A glutamate stands out in this site, carrying a negative charge on a stretch of β-sheet otherwise rich in aliphatic and aromatic side chains. The target is the CRISPR-associated endonuclease Cas2 from an unclassified Candidatus Nitrotoga, possibly just one domain of it, and the binder is a 122-residue nanobody. All structures here are computed, and each change in binding is a prediction from the variant's modelled interface, with nothing measured.

Target sequence: MHGFWIIAYDIADNRRRVRVDRVLKNYAVRVQESVFEGWISHSRLRQLKRELHAEMDTVHDHIRLYALCHWCEGAIKSQGKGRRAEDVDYYIF

Starting nanobody: QVQLQESGGGLVQAGGSLRLSCAASGNISNVLFMGWYRQAPGKERELVAGISSRGSIAYADSVKGRFTISRDNAKNTVYLQMNSLKPEDTAVYYCAVLLGDDSRPAGLKRYWGQGTQVTVSS

Structure prediction before any mutation:
Amino acid sequence: MHGFWIIAYDIADNRRRVRVDRVLKNYAVRVQESVFEGWISHSRLRQLKRELHAEMDTVHDHIRLYALCHWCEGAIKSQGKGRRAEDVDYYIF
Amino acid sequence: QVQLQESGGGLVQAGGSLRLSCAASGNISNVLFMGWYRQAPGKERELVAGISSRGSIAYADSVKGRFTISRDNAKNTVYLQMNSLKPEDTAVYYCAVLLGDDSRPAGLKRYWGQGTQVTVSS
Repeated sequence: MHGFWIIAYDIADNRRRVRVDRVLKNYAVRVQESVFEGWISHSRLRQLKRELHAEMDTVHDHIRLYALCHWCEGAIKSQGKGRRAEDVDYYIF
Repeated sequence: QVQLQESGGGLVQAGGSLRLSCAASGNISNVLFMGWYRQAPGKERELVAGISSRGSIAYADSVKGRFTISRDNAKNTVYLQMNSLKPEDTAVYYCAVLLGDDSRPAGLKRYWGQGTQVTVSS
């Protein structure tokens, strides 16, 4: 079961930005300079979040994941709304 | 800064068809997703169908095979062809677009139309 996601970031540091881009390219395709979209399974989304967290500076960087198809993976039922760690942006629906 | 104008709703008998349209205007150069949501009385607003800037299309399971979304890029308009309508499809249908939101880093925001009533009689 795959959800449809739009992922946006704001990362000023060149090195971290390149590394985040490299991670995102394994899961999604770029649609704007700092925006990606893709069909991503629940299990791969968990892995993506771990990989992004490993590359970002949670003080200075922002990454937001938006679920657009809530019946593809139960995006509404993901209960990711507001339950993630506060030092990492989570998806808003 | 974004205006959405829905049209095409109405009353139709079960088994009938309707075609909704939504024209977008204003600051729409960076639309990431455009689609249709619906809200029946006492229920949450749900995605019906949408199309991304790259042309990826999503449908609710309840409408797949009966509804078709399409986009006219020249007119900045999205259409929802609704065939084989059922009483369960009765709802207010809202057009929505997803855009960048400069007030927040990496922010995105949905904008909503006024809604158009679709009523399917049994």

Numbering runs sequentially along each chain and follows no antibody scheme. The glutamate is the target's Glu37, and at the start it accepts hydrogen bonds from Ser52 and Ser56 in the binder's CDR2. In CDR1, Leu32 and Phe33 rest on a largely hydrophobic patch, while the CDR3 backbone hydrogen-bonds to the target's Arg64 and Tyr66. Each mutant is built on the incumbent, the best design so far, and compared with it. All replacements are in the binder.

## Mutant 1: S56P/L98M/P105D

With S56P/L98M/P105D, the nanobody is predicted to bind more weakly. Proline at 56 has no hydroxyl to offer the target's Glu37, and Asp105 loses the old proline's backbone hydrogen bond to the target's Arg64. Met98 reaches beyond the target's Leu68 to Ile6 and Tyr66, but the pose shifts. The lost hydrogen bonds may explain the decline, and the starting design stays.

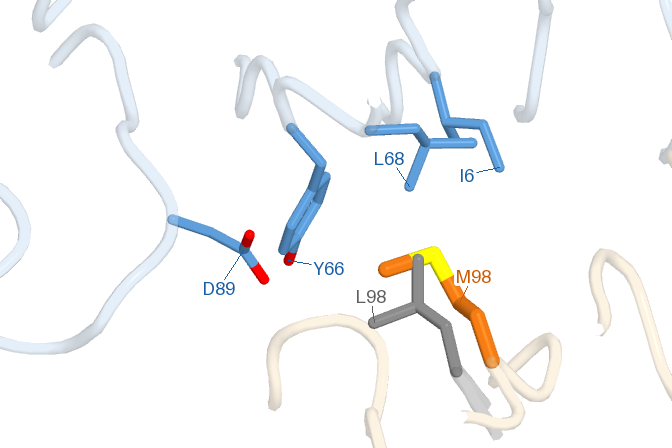
L98M is shown near the target's Ile6, Tyr66 and Leu68, with the old side chain gray, the new one orange and target residues blue. Throughout, dashed lines are the polar contacts of just the one model drawn; the text goes by what most predictions agree on, which may be fewer bonds.

## Mutant 2: S53R/Y59N/G100L

S53R/Y59N/G100L makes the modelled interaction stronger. The longer Arg53 lies against the target's Val31 and hydrogen-bonds to Gln32, where serine hardly reached the surface. Asn59 forms a backbone-to-backbone hydrogen bond with the target's Glu73, and Leu100 gives CDR3 a hydrophobic contact with the target's Val35. Any of these could contribute, and all three enter the incumbent.

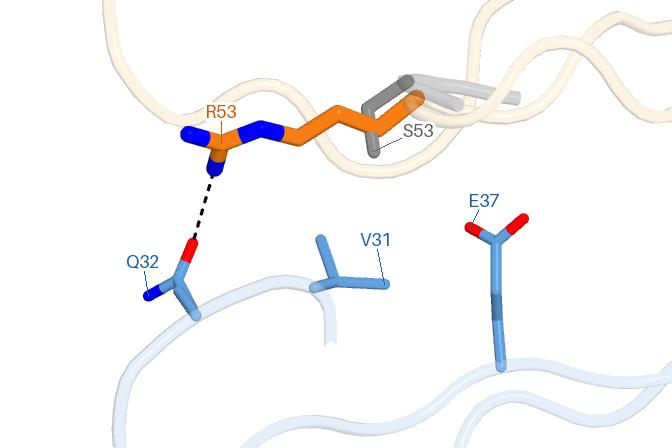
S53R is shown with the target's Val31, Gln32 and Glu37.

## Mutant 3: N30Y/S52H

For N30Y/S52H, predicted binding is sharply reduced. In a shifted pose, His52 sits by the target's Leu68 and His70, far from the serine's partners Phe4 and Glu37. The binder's Tyr30, Arg53 and Arg54 now bond to the target's Glu37, but Leu32 and Phe33 both give up hydrophobic contacts. Histidine may be too bulky for the serine's place, though the tyrosine could also drive the shift. Neither is kept.

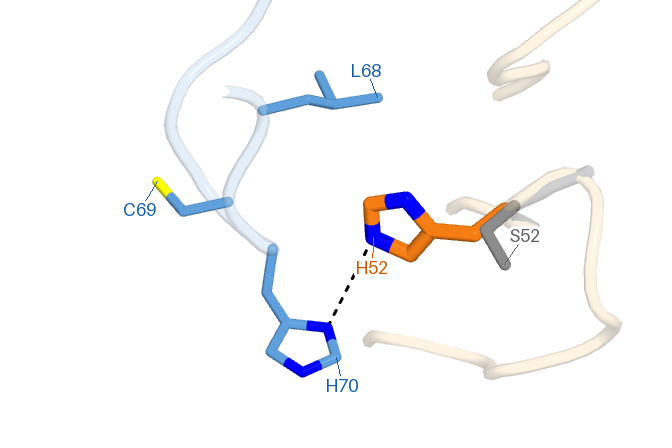
S52H is shown near the target's Leu68, Cys69 and His70, with the old binder laid onto the new pose.

## Mutant 4: L100I/P105A/R110K

L100I/P105A/R110K gives a weaker modelled interaction. Ile100 only grazes the target's Val35, which leucine covered. Ala105 takes over contacts with the target's Ala8 and Tyr9 from the binder's Ala106 and leaves the target's His62, while Lys110 meets the target's Tyr66. CDR3 seems to settle differently, but the contacts single out no cause. The incumbent stands.

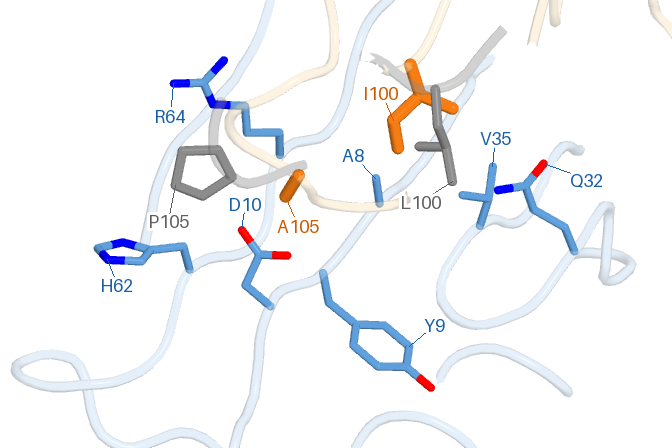
P105A and L100I are shown with target residues including Ala8, Tyr9, Val35, His62 and Arg64.

## Mutant 5: R54I/A58Q/P105Y

The R54I/A58Q/P105Y mutant is predicted to bind much more weakly. It cannot be placed reliably on the target, so its contacts are unknown. In the incumbent, Arg54 lies over the target's Val29, Val31 and Glu37, Ala58 against Trp39 and Cys72, and Pro105 against Asp10 and His62. Which change disrupts the fit is unclear, and all are dropped.

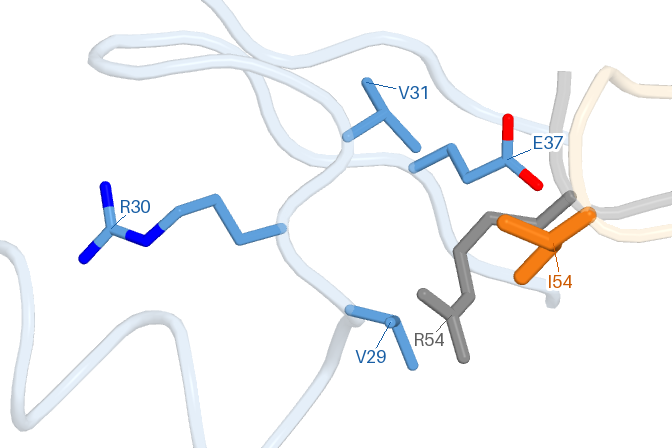
R54I is shown with the target's Val29, Arg30, Val31 and Glu37.

## Mutant 6: F33W/S56N

Predicted binding improves with F33W/S56N. The larger ring of Trp33 spans the target's Phe4 as well as Leu68. Ser56 in the incumbent only rests against the target's Phe4, whereas Asn56 keeps that contact and hydrogen-bonds to Glu37 and Trp39. An amide can both donate and accept, which plausibly suits a carboxylate beside an indole. Both replacements carry forward, although Arg53 slips off the target's Val31.

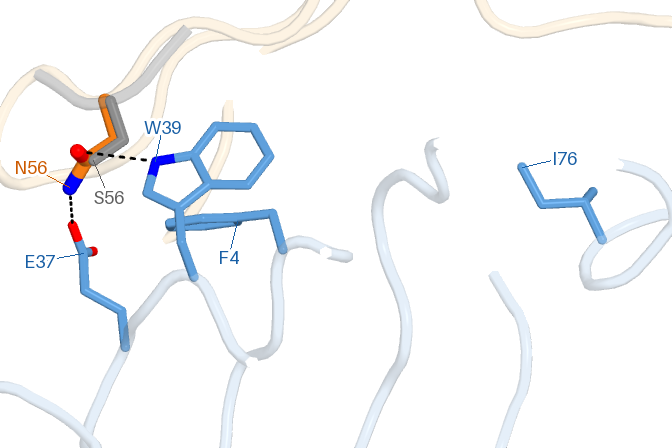
S56N is shown with the target's Phe4, Glu37 and Trp39.

## Mutant 7: L98I

L98I alone is predicted to tighten binding. Isoleucine touches the same target residues as leucine, Leu68 and Phe93, and the framework's Leu47 loses its contact with the target's Cys69. A β-branched side chain might fit this hydrophobic spot or steady CDR3 better, but the contacts do not show why. Ile98 joins the incumbent.

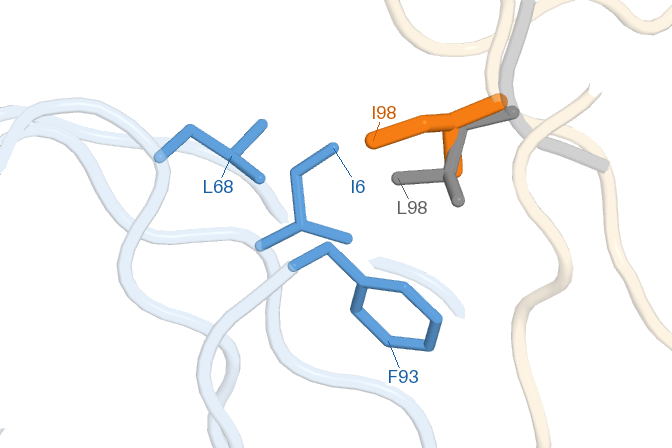
L98I is shown with the target's Ile6, Leu68 and Phe93.

## Mutant 8: K109I

With K109I, the modelled interaction gets weaker. Neither side chain makes much contact: lysine brushes the target's Phe93, and isoleucine its Glu86 and Asp87. The pose shifts, however, and the binder's Ile98, Leu108 and Arg110 all lose the target's Phe93. The cost therefore seems indirect, and Lys109 is retained.

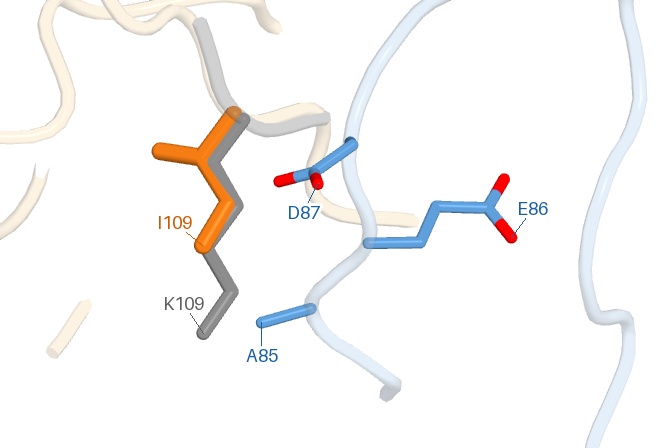
K109I is shown near the target's Ala85, Glu86 and Asp87, with the old binder laid onto the new pose.

## Mutant 9: W33F/R54G/A58L

W33F/R54G/A58L is predicted to bind more tightly. Gly54 gives up arginine's side-chain contacts but hydrogen-bonds to the target's Glu37 through its backbone. Phe33 withdraws from the target's Phe4, while Leu58 now covers that ring along with Trp39. The binder's Arg53 also settles onto the target's Val31 and Gln32. Removing bulk at 54 may let CDR2 sit closer, though no replacement is tested alone. This becomes the incumbent.

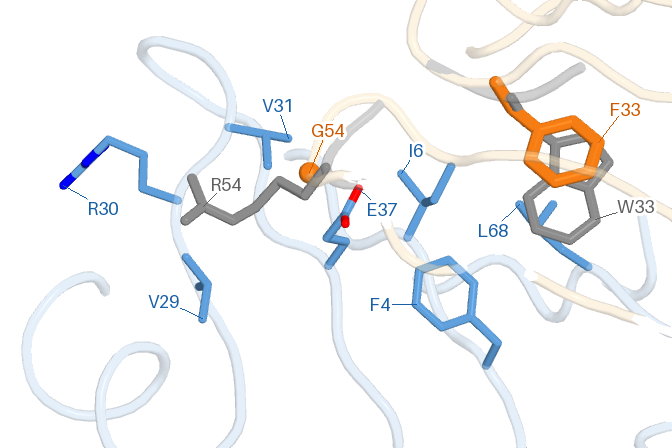
R54G and W33F are shown with target residues including Phe4, Val31, Glu37 and Leu68.

## Mutant 10: R53Y/L108F

R53Y/L108F reduces predicted binding. Tyr53 still lies on the target's Val31 and Gln32, but without arginine's hydrogen bonds to them. Phe108 spreads toward the target's Ala8 and Arg64 and leaves Phe93. The pose shifts, and binder positions 106 and 108 both lose their backbone hydrogen bonds to the target's Tyr66. The larger ring may pry CDR3 off that strand, and the pair is discarded.

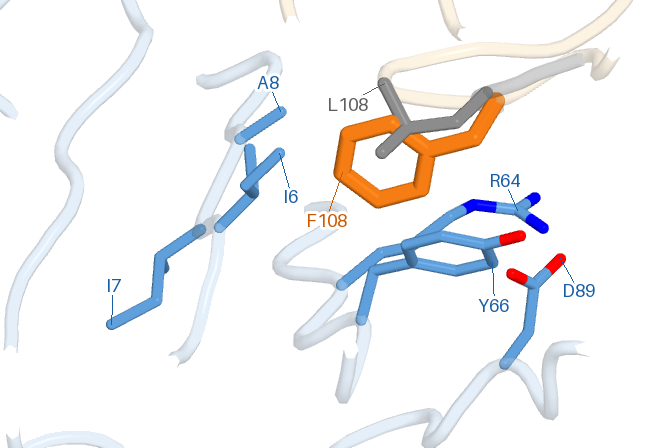
L108F is shown near the target's Ile6, Ala8, Arg64 and Tyr66, with the old binder laid onto the new pose.

## Mutant 11: S52D/G54S

The modelled interaction gets far weaker with S52D/G54S. Asp52 puts a negative charge beside the target's Glu37, where serine donated a hydrogen bond, and Ser54 lacks glycine's backbone bond to the same glutamate. As the pose moves, the binder's Leu32 comes off the target's Ile6 and Val35. Charge repulsion is a likely cause, possibly compounded by a side chain at 54. The incumbent is unchanged.

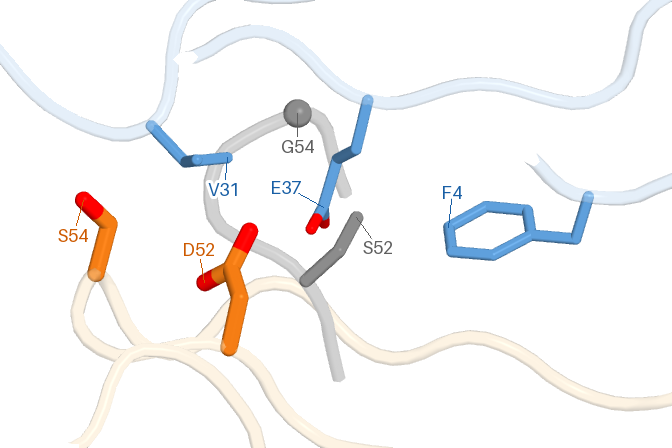
S52D and G54S are shown with the target's Phe4, Val31 and Glu37.

## Mutant 12: G55Y

G55Y leaves predicted binding essentially unchanged. Like glycine, Tyr55 has only a glancing contact with the target's Glu37. The ring probably points away from the interface, which would explain why so much added bulk matters so little. Gly55 stays.

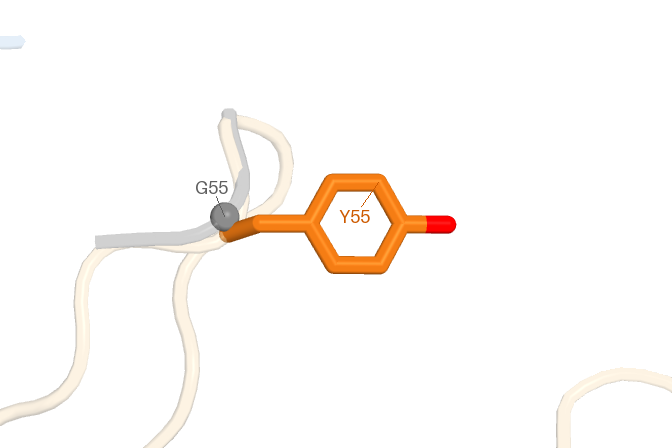
G55Y is shown with no target residue close enough to be drawn.

## Mutant 13: N59Y

After N59Y, the modelled interaction is about as strong as before. Both side chains merely skim the target's Trp71. Since this restores the starting residue, it suggests that the gain in mutant 2 owed more to positions 53 or 100. The incumbent keeps Asn59.

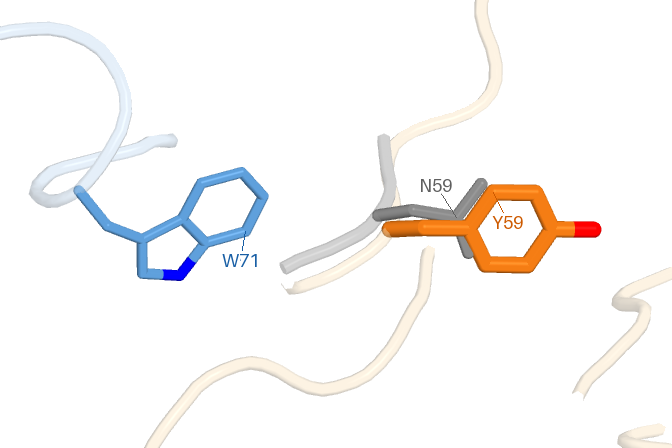
N59Y is shown with the target's Trp71.

## Mutant 14: L32P/A106P

L32P/A106P is predicted to bind far more weakly. Pro32 keeps the target's Ile6 but loses Gln32 and Val35. Pro106 retains the backbone bond to the target's Tyr66 but leaves Tyr9 and Arg64. The binder's Arg53 also loses its packing on the target's Val31 and Gln32, and a new salt bridge from the binder's Arg104 to the target's Asp10 does not compensate. Either rigid proline could distort its loop, and both are dropped.

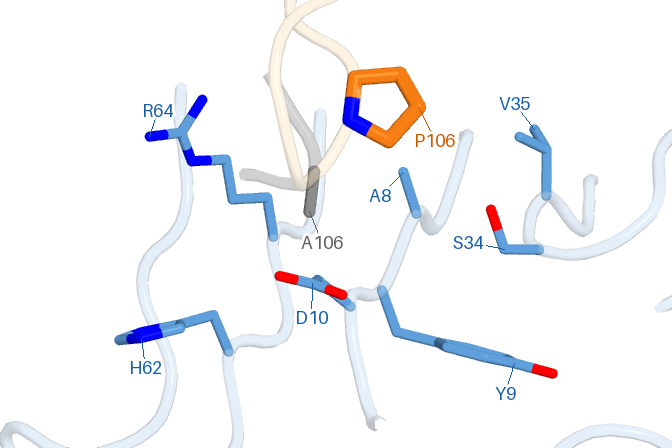
A106P is shown with target residues including Ala8, Tyr9 and Arg64.

## Mutant 15: L100V

With L100V, predicted binding holds about level. The shorter valine scarcely reaches the target's Val35, and the binder's Leu32 loses contact with the target's Ile6. Close packing at 100 thus seems dispensable in this design, though Leu100 remains.

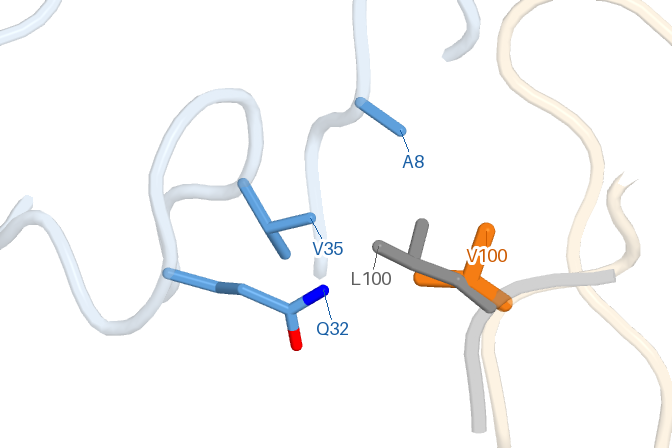
L100V is shown with the target's Ala8, Gln32 and Val35.

## Mutant 16: R53Q/N59W

R53Q/N59W makes no clear difference to the modelled interaction. Gln53 preserves the packing on the target's Val31 and Gln32 and the hydrogen bond to Gln32, losing the bond to the Val31 backbone. Trp59 stays at the fringe of the target's Trp71. Reach and hydrogen bonding at 53 appear to matter more than charge. Neither replacement is adopted.

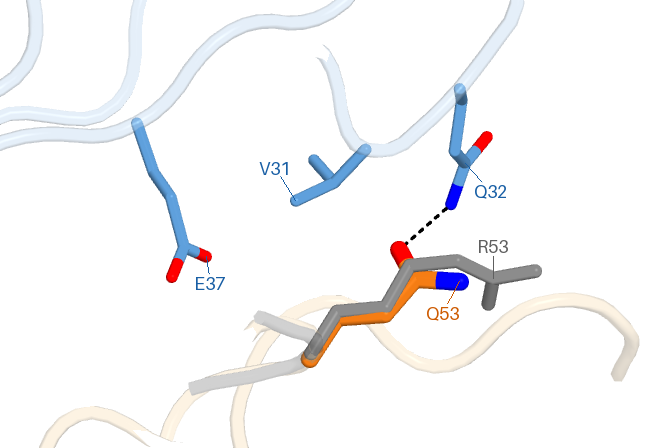
R53Q is shown with the target's Val31, Gln32 and Glu37.

## Mutant 17: P105D

P105D on its own is predicted to bind about as tightly as the incumbent. Asp105 sits near the like-charged Asp10 of the target, but gains a hydrogen bond to His62 and keeps the backbone bond to Arg64. These effects may cancel. The decline in mutant 1 may therefore lie with its other replacements, although the background differs. Pro105 is kept.

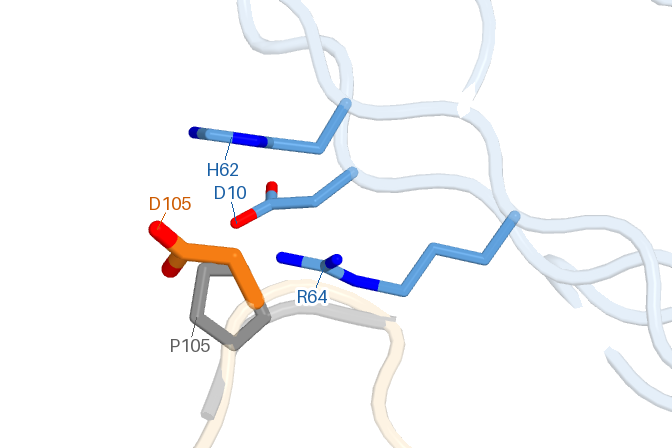
P105D is shown with the target's Asp10, His62 and Arg64.

## Mutant 18: P105I

For P105I, predicted binding is again much the same. Isoleucine reproduces proline's contacts with the target's Asp10 and His62, as well as the backbone bond to Arg64. That bond, shared by proline, aspartate and isoleucine here, seems to need no particular side chain. The incumbent stands.

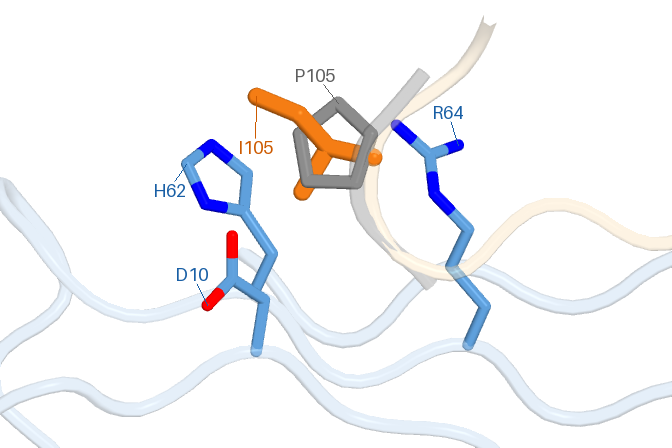
P105I is shown with the target's Asp10, His62 and Arg64.

## What the target wants

The best design is mutant 9, which differs from the start by S53R/R54G/S56N/A58L/Y59N/L98I/G100L. It is predicted to bind much more tightly than the starting nanobody, with a confidently modelled interface.

Final sequence: QVQLQESGGGLVQAGGSLRLSCAASGNISNVLFMGWYRQAPGKERELVAGISRGGNILNADSVKGRFTISRDNAKNTVYLQMNSLKPEDTAVYYCAVILLDDSRPAGLKRYWGQGTQVTVSS

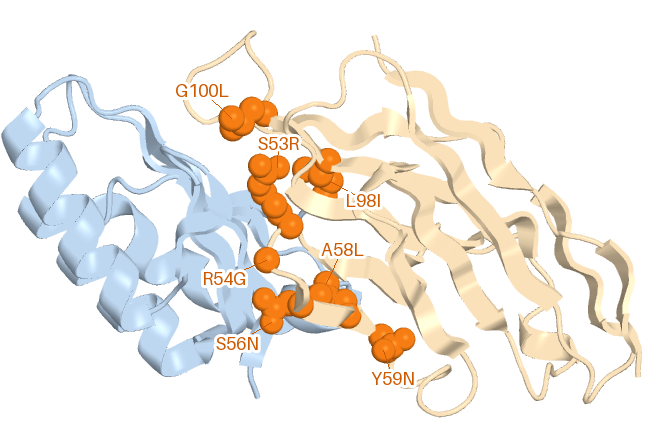
The final complex is shown with the target pale blue, the binder pale orange and side chains that differ from the start as orange spheres.

The predictions favor a CDR2 that surrounds the target's Glu37 with neutral hydrogen-bond donors: a small Ser52, the backbone of Gly54 and the amide of Asn56. A long polar side chain at 53, arginine or glutamine, suits the target's Val31 and Gln32.

Around this polar center, they favor hydrophobic cover. The binder's Leu32 lies on the target's Ile6 and Val35, Phe33 on Leu68, Leu58 on Phe4 and Trp39, and Ile98 on Leu68 and Phe93. In CDR3, Ala106 and Leu108 hold backbone hydrogen bonds to the target's Tyr66. Most of these preferences rest on combined replacements, and only the gain from Ile98 is isolated. Binder positions 55, 59, 100 and 105 tolerate some substitution without predicted benefit.

The predictions argue against negative charge or bulk at 52, proline at 32, 56 or 106, and an aromatic ring at 108, although each was tried only alongside other changes. They also disfavor isoleucine at 109, which shifts CDR3 off the target's Phe93 despite making little contact itself.